Biochemist: The target is methylated-DNA--[protein]-cysteine S-methyltransferase from an Actinomycetes bacterium.

Target sequence: MNWMANTVLHWAVVKSPIGDLVLLGSSAGLTRIAWDVSNPSEFAASEADRGGFTQTSSLPVTSVTAAGQQLADWFGGRRIEFDVPLSPDPRAKDSFSGRVLLATSRIPSGQTVTYGEIARAAGAPSGYRAAGNALGGNPIPIIVPCHRVVAANGLGGFGGGRERKLLLLAIEQA

Starting minibinder: MSPKERKRAEEIGEGFEFFIRKVEEKNKDNPEMKGLLRRARKALRDYREEVAKKEPDLNALRRYIRELAWALPELQ

Co-folded model of the target and the binder:
């Protein structure tokens, strides 16, 4: 029974100012946040296959329902920090990308750092391009706040587009 | 407001307009959404007028951002 609970990937769609978000999670924790998903159930099935889950479900699970509620509160200005368990936790990987995402999670709301600063914090002072690649691979944006990392002389890139990055930053300035 | 801060505030307005336009295109034949869209456009206009002031009121800017963030999910 415990094995079966960990083999189901749950999904839900949450409305937000930056468009619909698809949340994926299991009994162990939140797995993914995604945008620009035209078919959420097919996306969940593909992610389940890649993640070793045996099935998907649109029924609630605590990780997904808690993340959805906390995101709604965060977008509404009622919450500053998240406390949903992440599984797998991308910040816990024993790798440069894990160290980049961990350093990123330590940037306070309302502040930004540069790609160079994140690369240095992750132990590779000349690795700003590799830091950008690690941030582009972030499976749980917003909660792991890759939008807080910017270029030295501008906004920089963002996998969800410049406009989403600007809106996320704006909400934290409010 | 510094020139850098003003440029970022103007870019944020462009970001909100981008999402408002997406909602407008999705709902161009939906008269029920016209009132909500007018409210969102008014909040964006008020935000932009405040940014244009010599010394913007930061609390007003924050209020307009929250109003826009509230309105956009209701439109989707």
């Amino acid at each position: 029974m415990n094995w079966m609970a960990n083999t189901v990937l749950h999904w839900a769609v949450v409305k937000s100012p930056i468009g619909d978000l698809v949340l994926l999670g299991s009994s162990a924790g939140l797995t993914r946040i995604a945008w620009d998903v035209s078919n959420p159930s097919e996306f969940a099935a593909s992610e389940a296959d890649r993640g070793g889950f045996t099935q998907t479900s649109s029924l609630p699970v605590t990780s997904v329902t808690a993340a959805g509620q906390q995101l709604a509160d965060w977008f509404g200005g009622r919450r500053i920090e998240f406390d949903v368990p992440l599984s797998p936790d991308p910040r816990a990987k024993d790798s440069f990308s894990g160290r980049v995402l961990l350093a990123t999670s330590r940037i306070p709301s309302g502040q930004t750092v540069t790609y160079g600063e994140i690369a240095r914090a992750a132990g590779a002072p000349s690795g700003y391009r590799a830091a950008g690649n690690a941030l582009g691979g972030n499976p749980i944006p917003i909660i792991v706040p890759c939008h807080r990392v910017v270029a030295a002389n501008g906004l920089g890139g963002f996998g969800g587009g410049r406009e989403r990055k600007l809106l996320l930053l704006a909400i934290e300035q409010a | 407001m510094s020139p850098k801060e003003r440029k970022r505030a103007e870019e944020i307005g462009e970001g909100f307009e981008f999402f408002i336009r997406k909602v407008e295109e999705k709902n161009k034949d939906n008269p029920e959404m016209k009132g909500l869209l007018r409210r969102a456009r008014k909040a964006l206009r008020d935000y932009r007028e405040e940014v244009a002031k010599k010394e913007p009121d930061l609390n007003a800017l924050r209020r307009y951002i929250r109003e826009l963030a509230w309105a956009l999910p209701e439109l989707q």

Structural biologist: Every structure and outcome here is a computed prediction, with no experimental check behind it.

Biochemist: The first step is I12V, in the binder's first helix, where isoleucine touches target L166 and A170. What happens?

Structural biologist: Computed binding goes up, and this becomes the working design. Valine keeps only the A170 contact, and binder R62 loses a hydrogen bond to the backbone of target Q173. Those losses don't explain the gain.

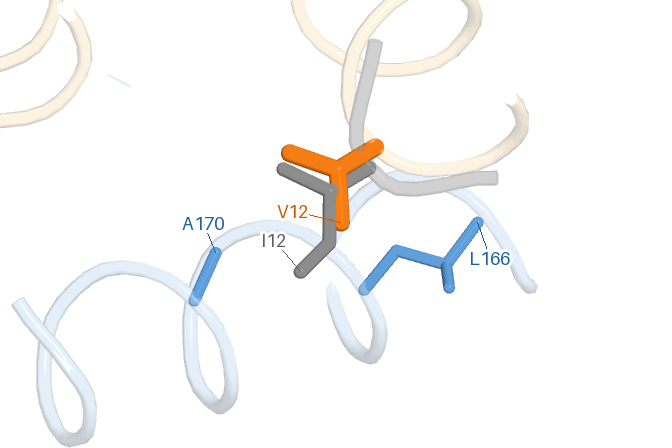
I12V, with the old side chain gray, the new one orange, and target L166 and A170 blue. Dashes in these pictures mark polar contacts in a single prediction; a bond that most other predictions lack is treated as absent in the text.

Biochemist: In the same helix, F18 rests against target E163. What about F18V?

Structural biologist: The calculation strongly disfavors it and finds no reliable bound arrangement. Valine may be too short to replace the ring's contact.

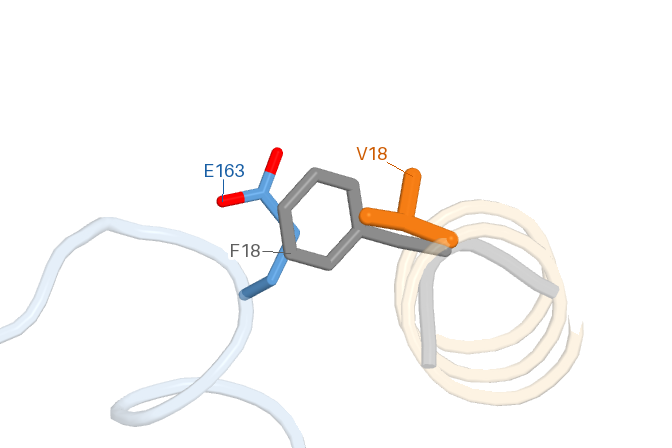
F18V overlaid on the earlier pose, with target E163.

Biochemist: And F16K, where the binder's ring meets target L167?

Structural biologist: Computed binding drops sharply, and the binder's placement becomes uncertain. A charged lysine is probably a poor partner for that nonpolar leucine.

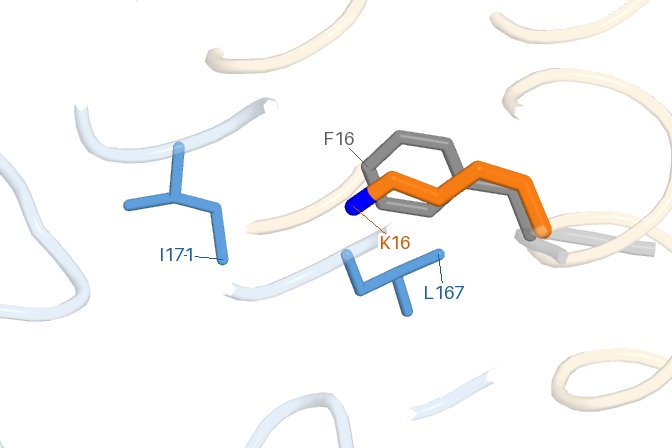
F16K overlaid on the earlier pose, with target L167 and I171.

Biochemist: Back at binder F18, beside target E163, how does F18N do?

Structural biologist: It is predicted to weaken binding greatly. The binder sits differently, with asparagine touching target Q173 and hydrogen bonding to its backbone. Together with valine, this suggests the original arrangement needs a large side chain here.

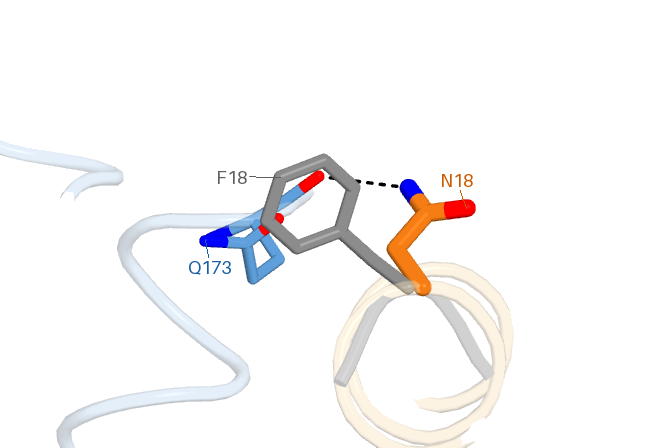
F18N with target Q173, the old binder overlaid on the new pose.

Biochemist: A69, in the binder's third helix, contacts target I171. What does A69G do?

Structural biologist: Computed binding falls steeply, and no convincing complex emerges. Glycine removes the contacting methyl group and tends to loosen helices, and either could be responsible.

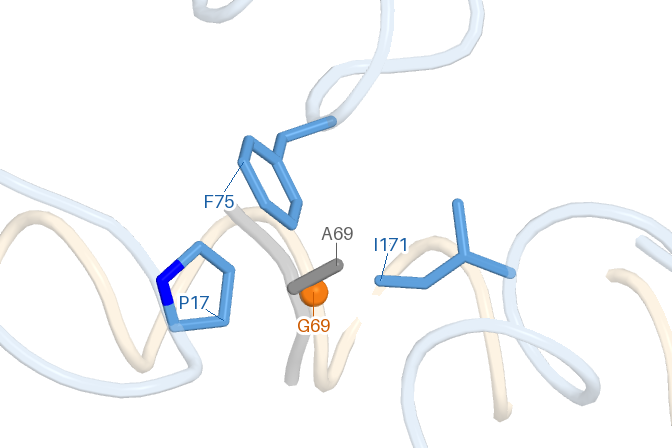
A69G with target P17, F75 and I171.

Biochemist: E11, in the binder's first helix, forms a salt bridge with target R162 and touches L166. How about E11W?

Structural biologist: That mutation is heavily disfavored by the calculation, leaving no dependable pose. Tryptophan cannot supply the charge pairing, and its bulk may be hard to fit.

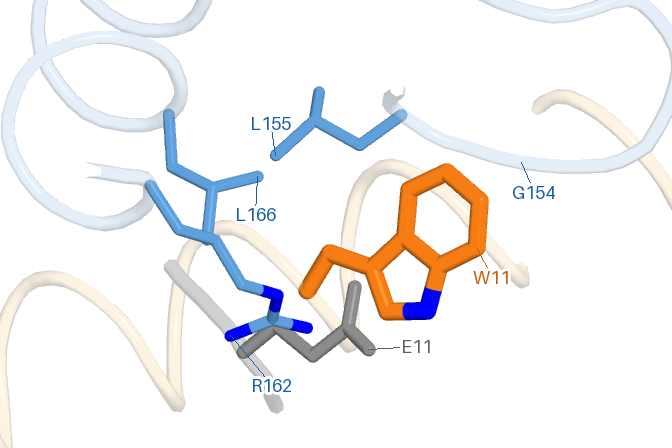
E11W with target G154, L155, R162 and L166.

Biochemist: What about R62M in the binder's third helix, where arginine lies against target A174?

Structural biologist: Predicted binding is much weaker, with no well-defined docking. A174 ends the target chain, so a positive charge nearby might help, but the contact alone doesn't explain such a loss.

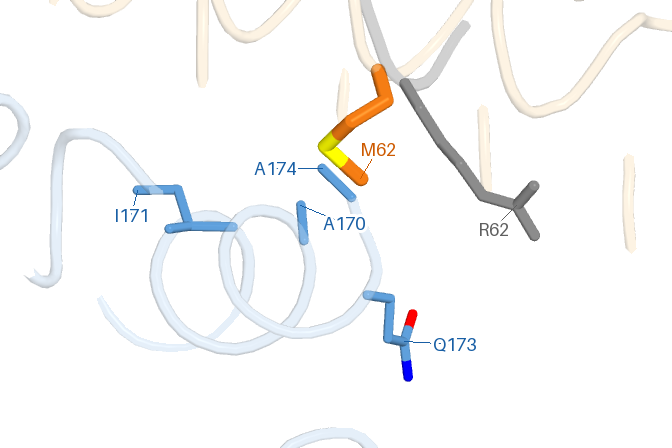
R62M overlaid on the earlier pose, with target A170, I171, Q173 and A174.

Biochemist: F19 reaches from the binder's first helix to target I18, E163, R164 and L167. What comes of F19L?

Structural biologist: Computed binding goes far down, and the binder has no clear resting place. Leucine is still hydrophobic, so the ring's size and flat shape probably matter for spanning these residues.

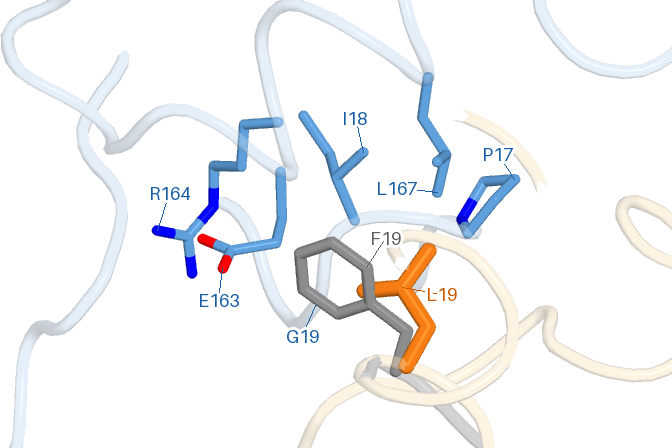
F19L overlaid on the earlier pose, with target residues including I18, E163, R164 and L167.

Biochemist: And F19E, among those same neighbors?

Structural biologist: The calculation strongly disfavors it, again without a trustworthy pose. Glutamate could in principle pair with target R164, but it would likely put a negative charge near E163 and the nonpolar I18 and L167.

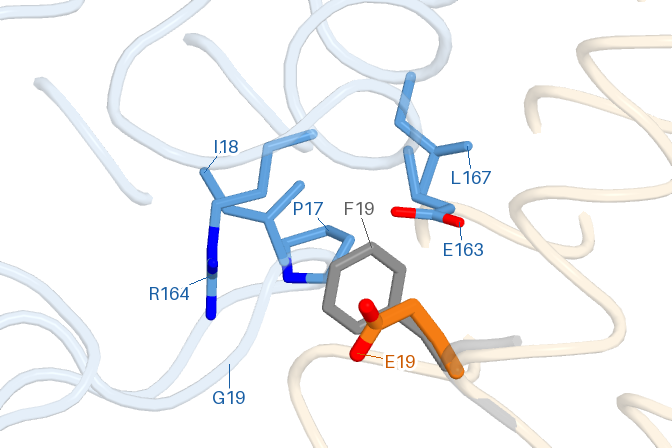
F19E overlaid on the earlier pose, with target residues including I18, E163, R164 and L167.

Biochemist: N30 sits in a binder loop and makes no lasting target contact. What does N30R do?

Structural biologist: It is predicted to strengthen binding greatly, and joins I12V in the working design. Arginine makes no lasting contact either, although binder Q76 now touches target G19. The effect may be indirect, through loop shape or overall charge; the contacts don't settle it.

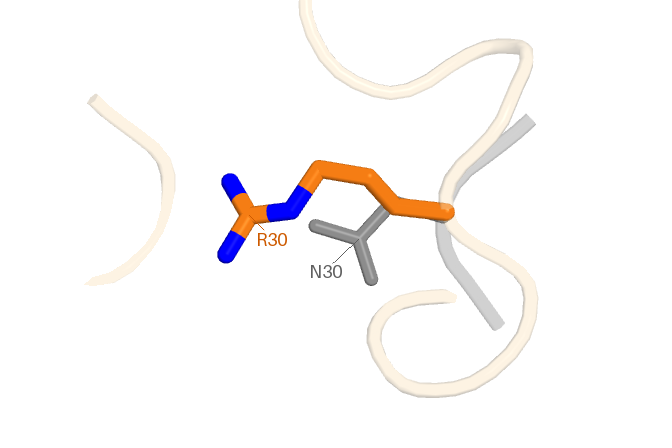
N30R, with no target residue near enough to draw.

Biochemist: Binder V12 touches target A170. What if V12I restores the isoleucine now?

Structural biologist: Computed binding is about unchanged, so valine stays. Isoleucine also touches A170, while binder I65 and A69 lose contact with target I171. Valine's earlier advantage seems to depend on the rest of the sequence.

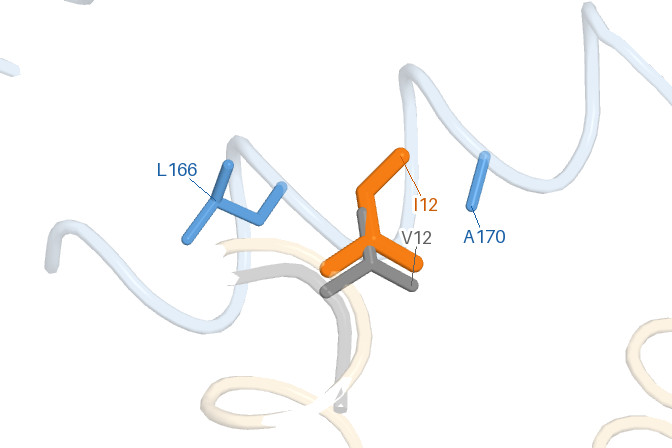
V12I with target L166 and A170.

Biochemist: R66, in the binder's third helix, leans on target A174. How does R66I fare?

Structural biologist: Predicted binding weakens a great deal. Isoleucine only grazes target G76, and binder Q76 loses contact with target K15. Arginine's reach or charge probably suits the end of the target chain better than a short, branched hydrocarbon.

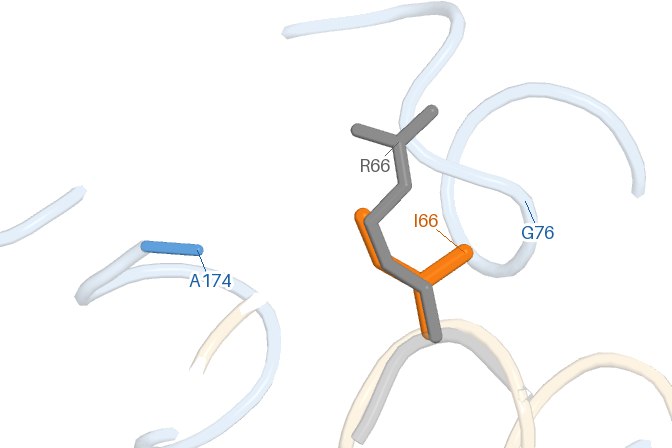
R66I with target G76 and A174.

Biochemist: F19Y adds a hydroxyl to the binder ring that contacts target I18, E163, R164 and L167. What follows?

Structural biologist: A large fall in computed binding. The binder adopts another pose, with tyrosine against target L169 and Q173. The original site may have no room or partner for the hydroxyl. With leucine and glutamate, this points to a close fit around phenylalanine.

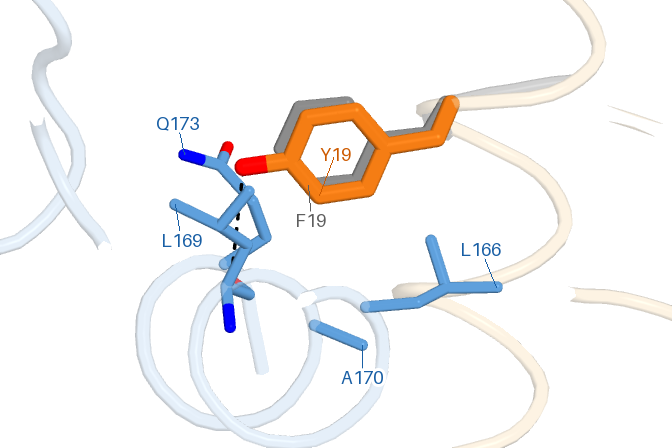
F19Y with target L166, L169, A170 and Q173, the old binder overlaid on the new pose.

Biochemist: P73, late in the binder's third helix, touches target K15, S16 and P17. What about P73T?

Structural biologist: The calculation strongly favors it, and it enters the working design. Threonine keeps the K15 and S16 contacts but leaves P17, which binder A69 now touches. Replacing the rigid proline may let the helix settle better against this target loop.

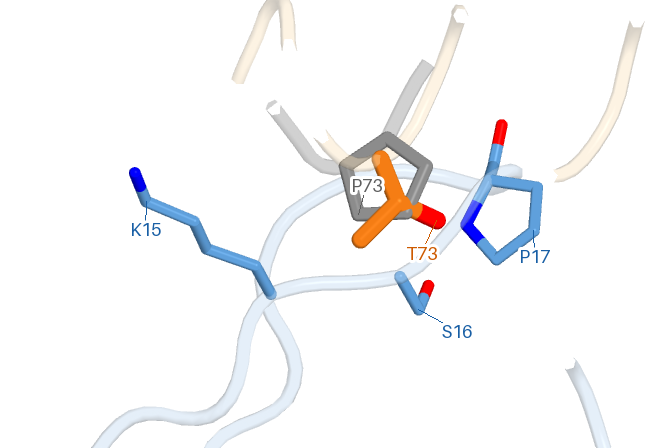
P73T with target K15, S16 and P17.

Biochemist: And V12T, where the binder's valine meets target A170?

Structural biologist: Computed binding holds roughly level, and the working design keeps valine. Threonine only brushes target L166, L167 and A170, and binder I65 and A69 lose contact with target I171. This position apparently tolerates several beta-branched side chains without needing tight packing.

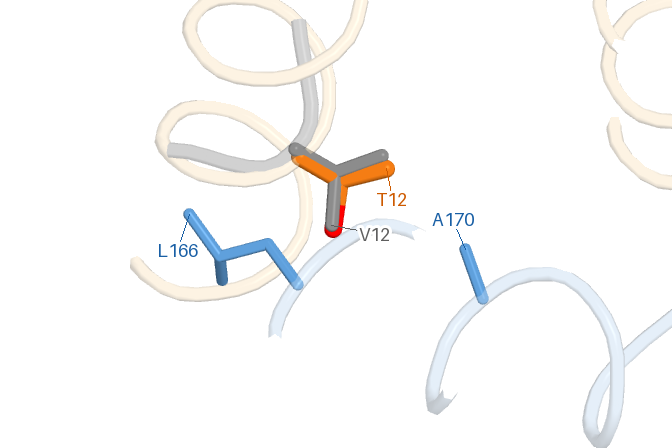
V12T with target L166 and A170.

Biochemist: Which design comes out best overall?

Structural biologist: The one carrying I12V/N30R/P73T. It is predicted to bind far better than the start, with a confidently modelled interface.

Final sequence: MSPKERKRAEEVGEGFEFFIRKVEEKNKDRPEMKGLLRRARKALRDYREEVAKKEPDLNALRRYIRELAWALTELQ

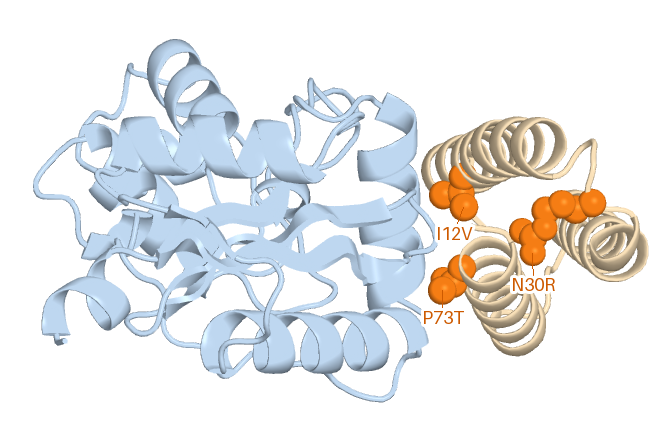
The final complex, with the target pale blue, the binder pale orange, and the side chains changed by I12V/N30R/P73T as orange spheres.

Biochemist: So what does this target want from a binder?

Structural biologist: The predictions favor two helices covering the target's final helix and its stretch from K15 to D20. On the binder's first helix, they favor phenylalanine at 19, bridging target I18 and that final helix, with F16 against target L167 and F18 against E163. Charges appear to complement this patch: binder E11 pairs with target R162, and binder K26 with target D20, though no step tests the latter pair.

On the binder's third helix, the predictions favor long, positive arginines at 62 and 66 near target A174, alanine over glycine at 69, and threonine over proline at 73. Binder I65, L72 and Q76 add contacts but are never varied. Away from the interface, arginine is preferred to asparagine at binder position 30, while position 12 is fairly forgiving, with valine a sound choice.

The calculations argue against making the three interface phenylalanines smaller or more polar, even by a hydroxyl at 19, and against trading the binder's charges at 11, 62 and 66 for hydrophobic side chains.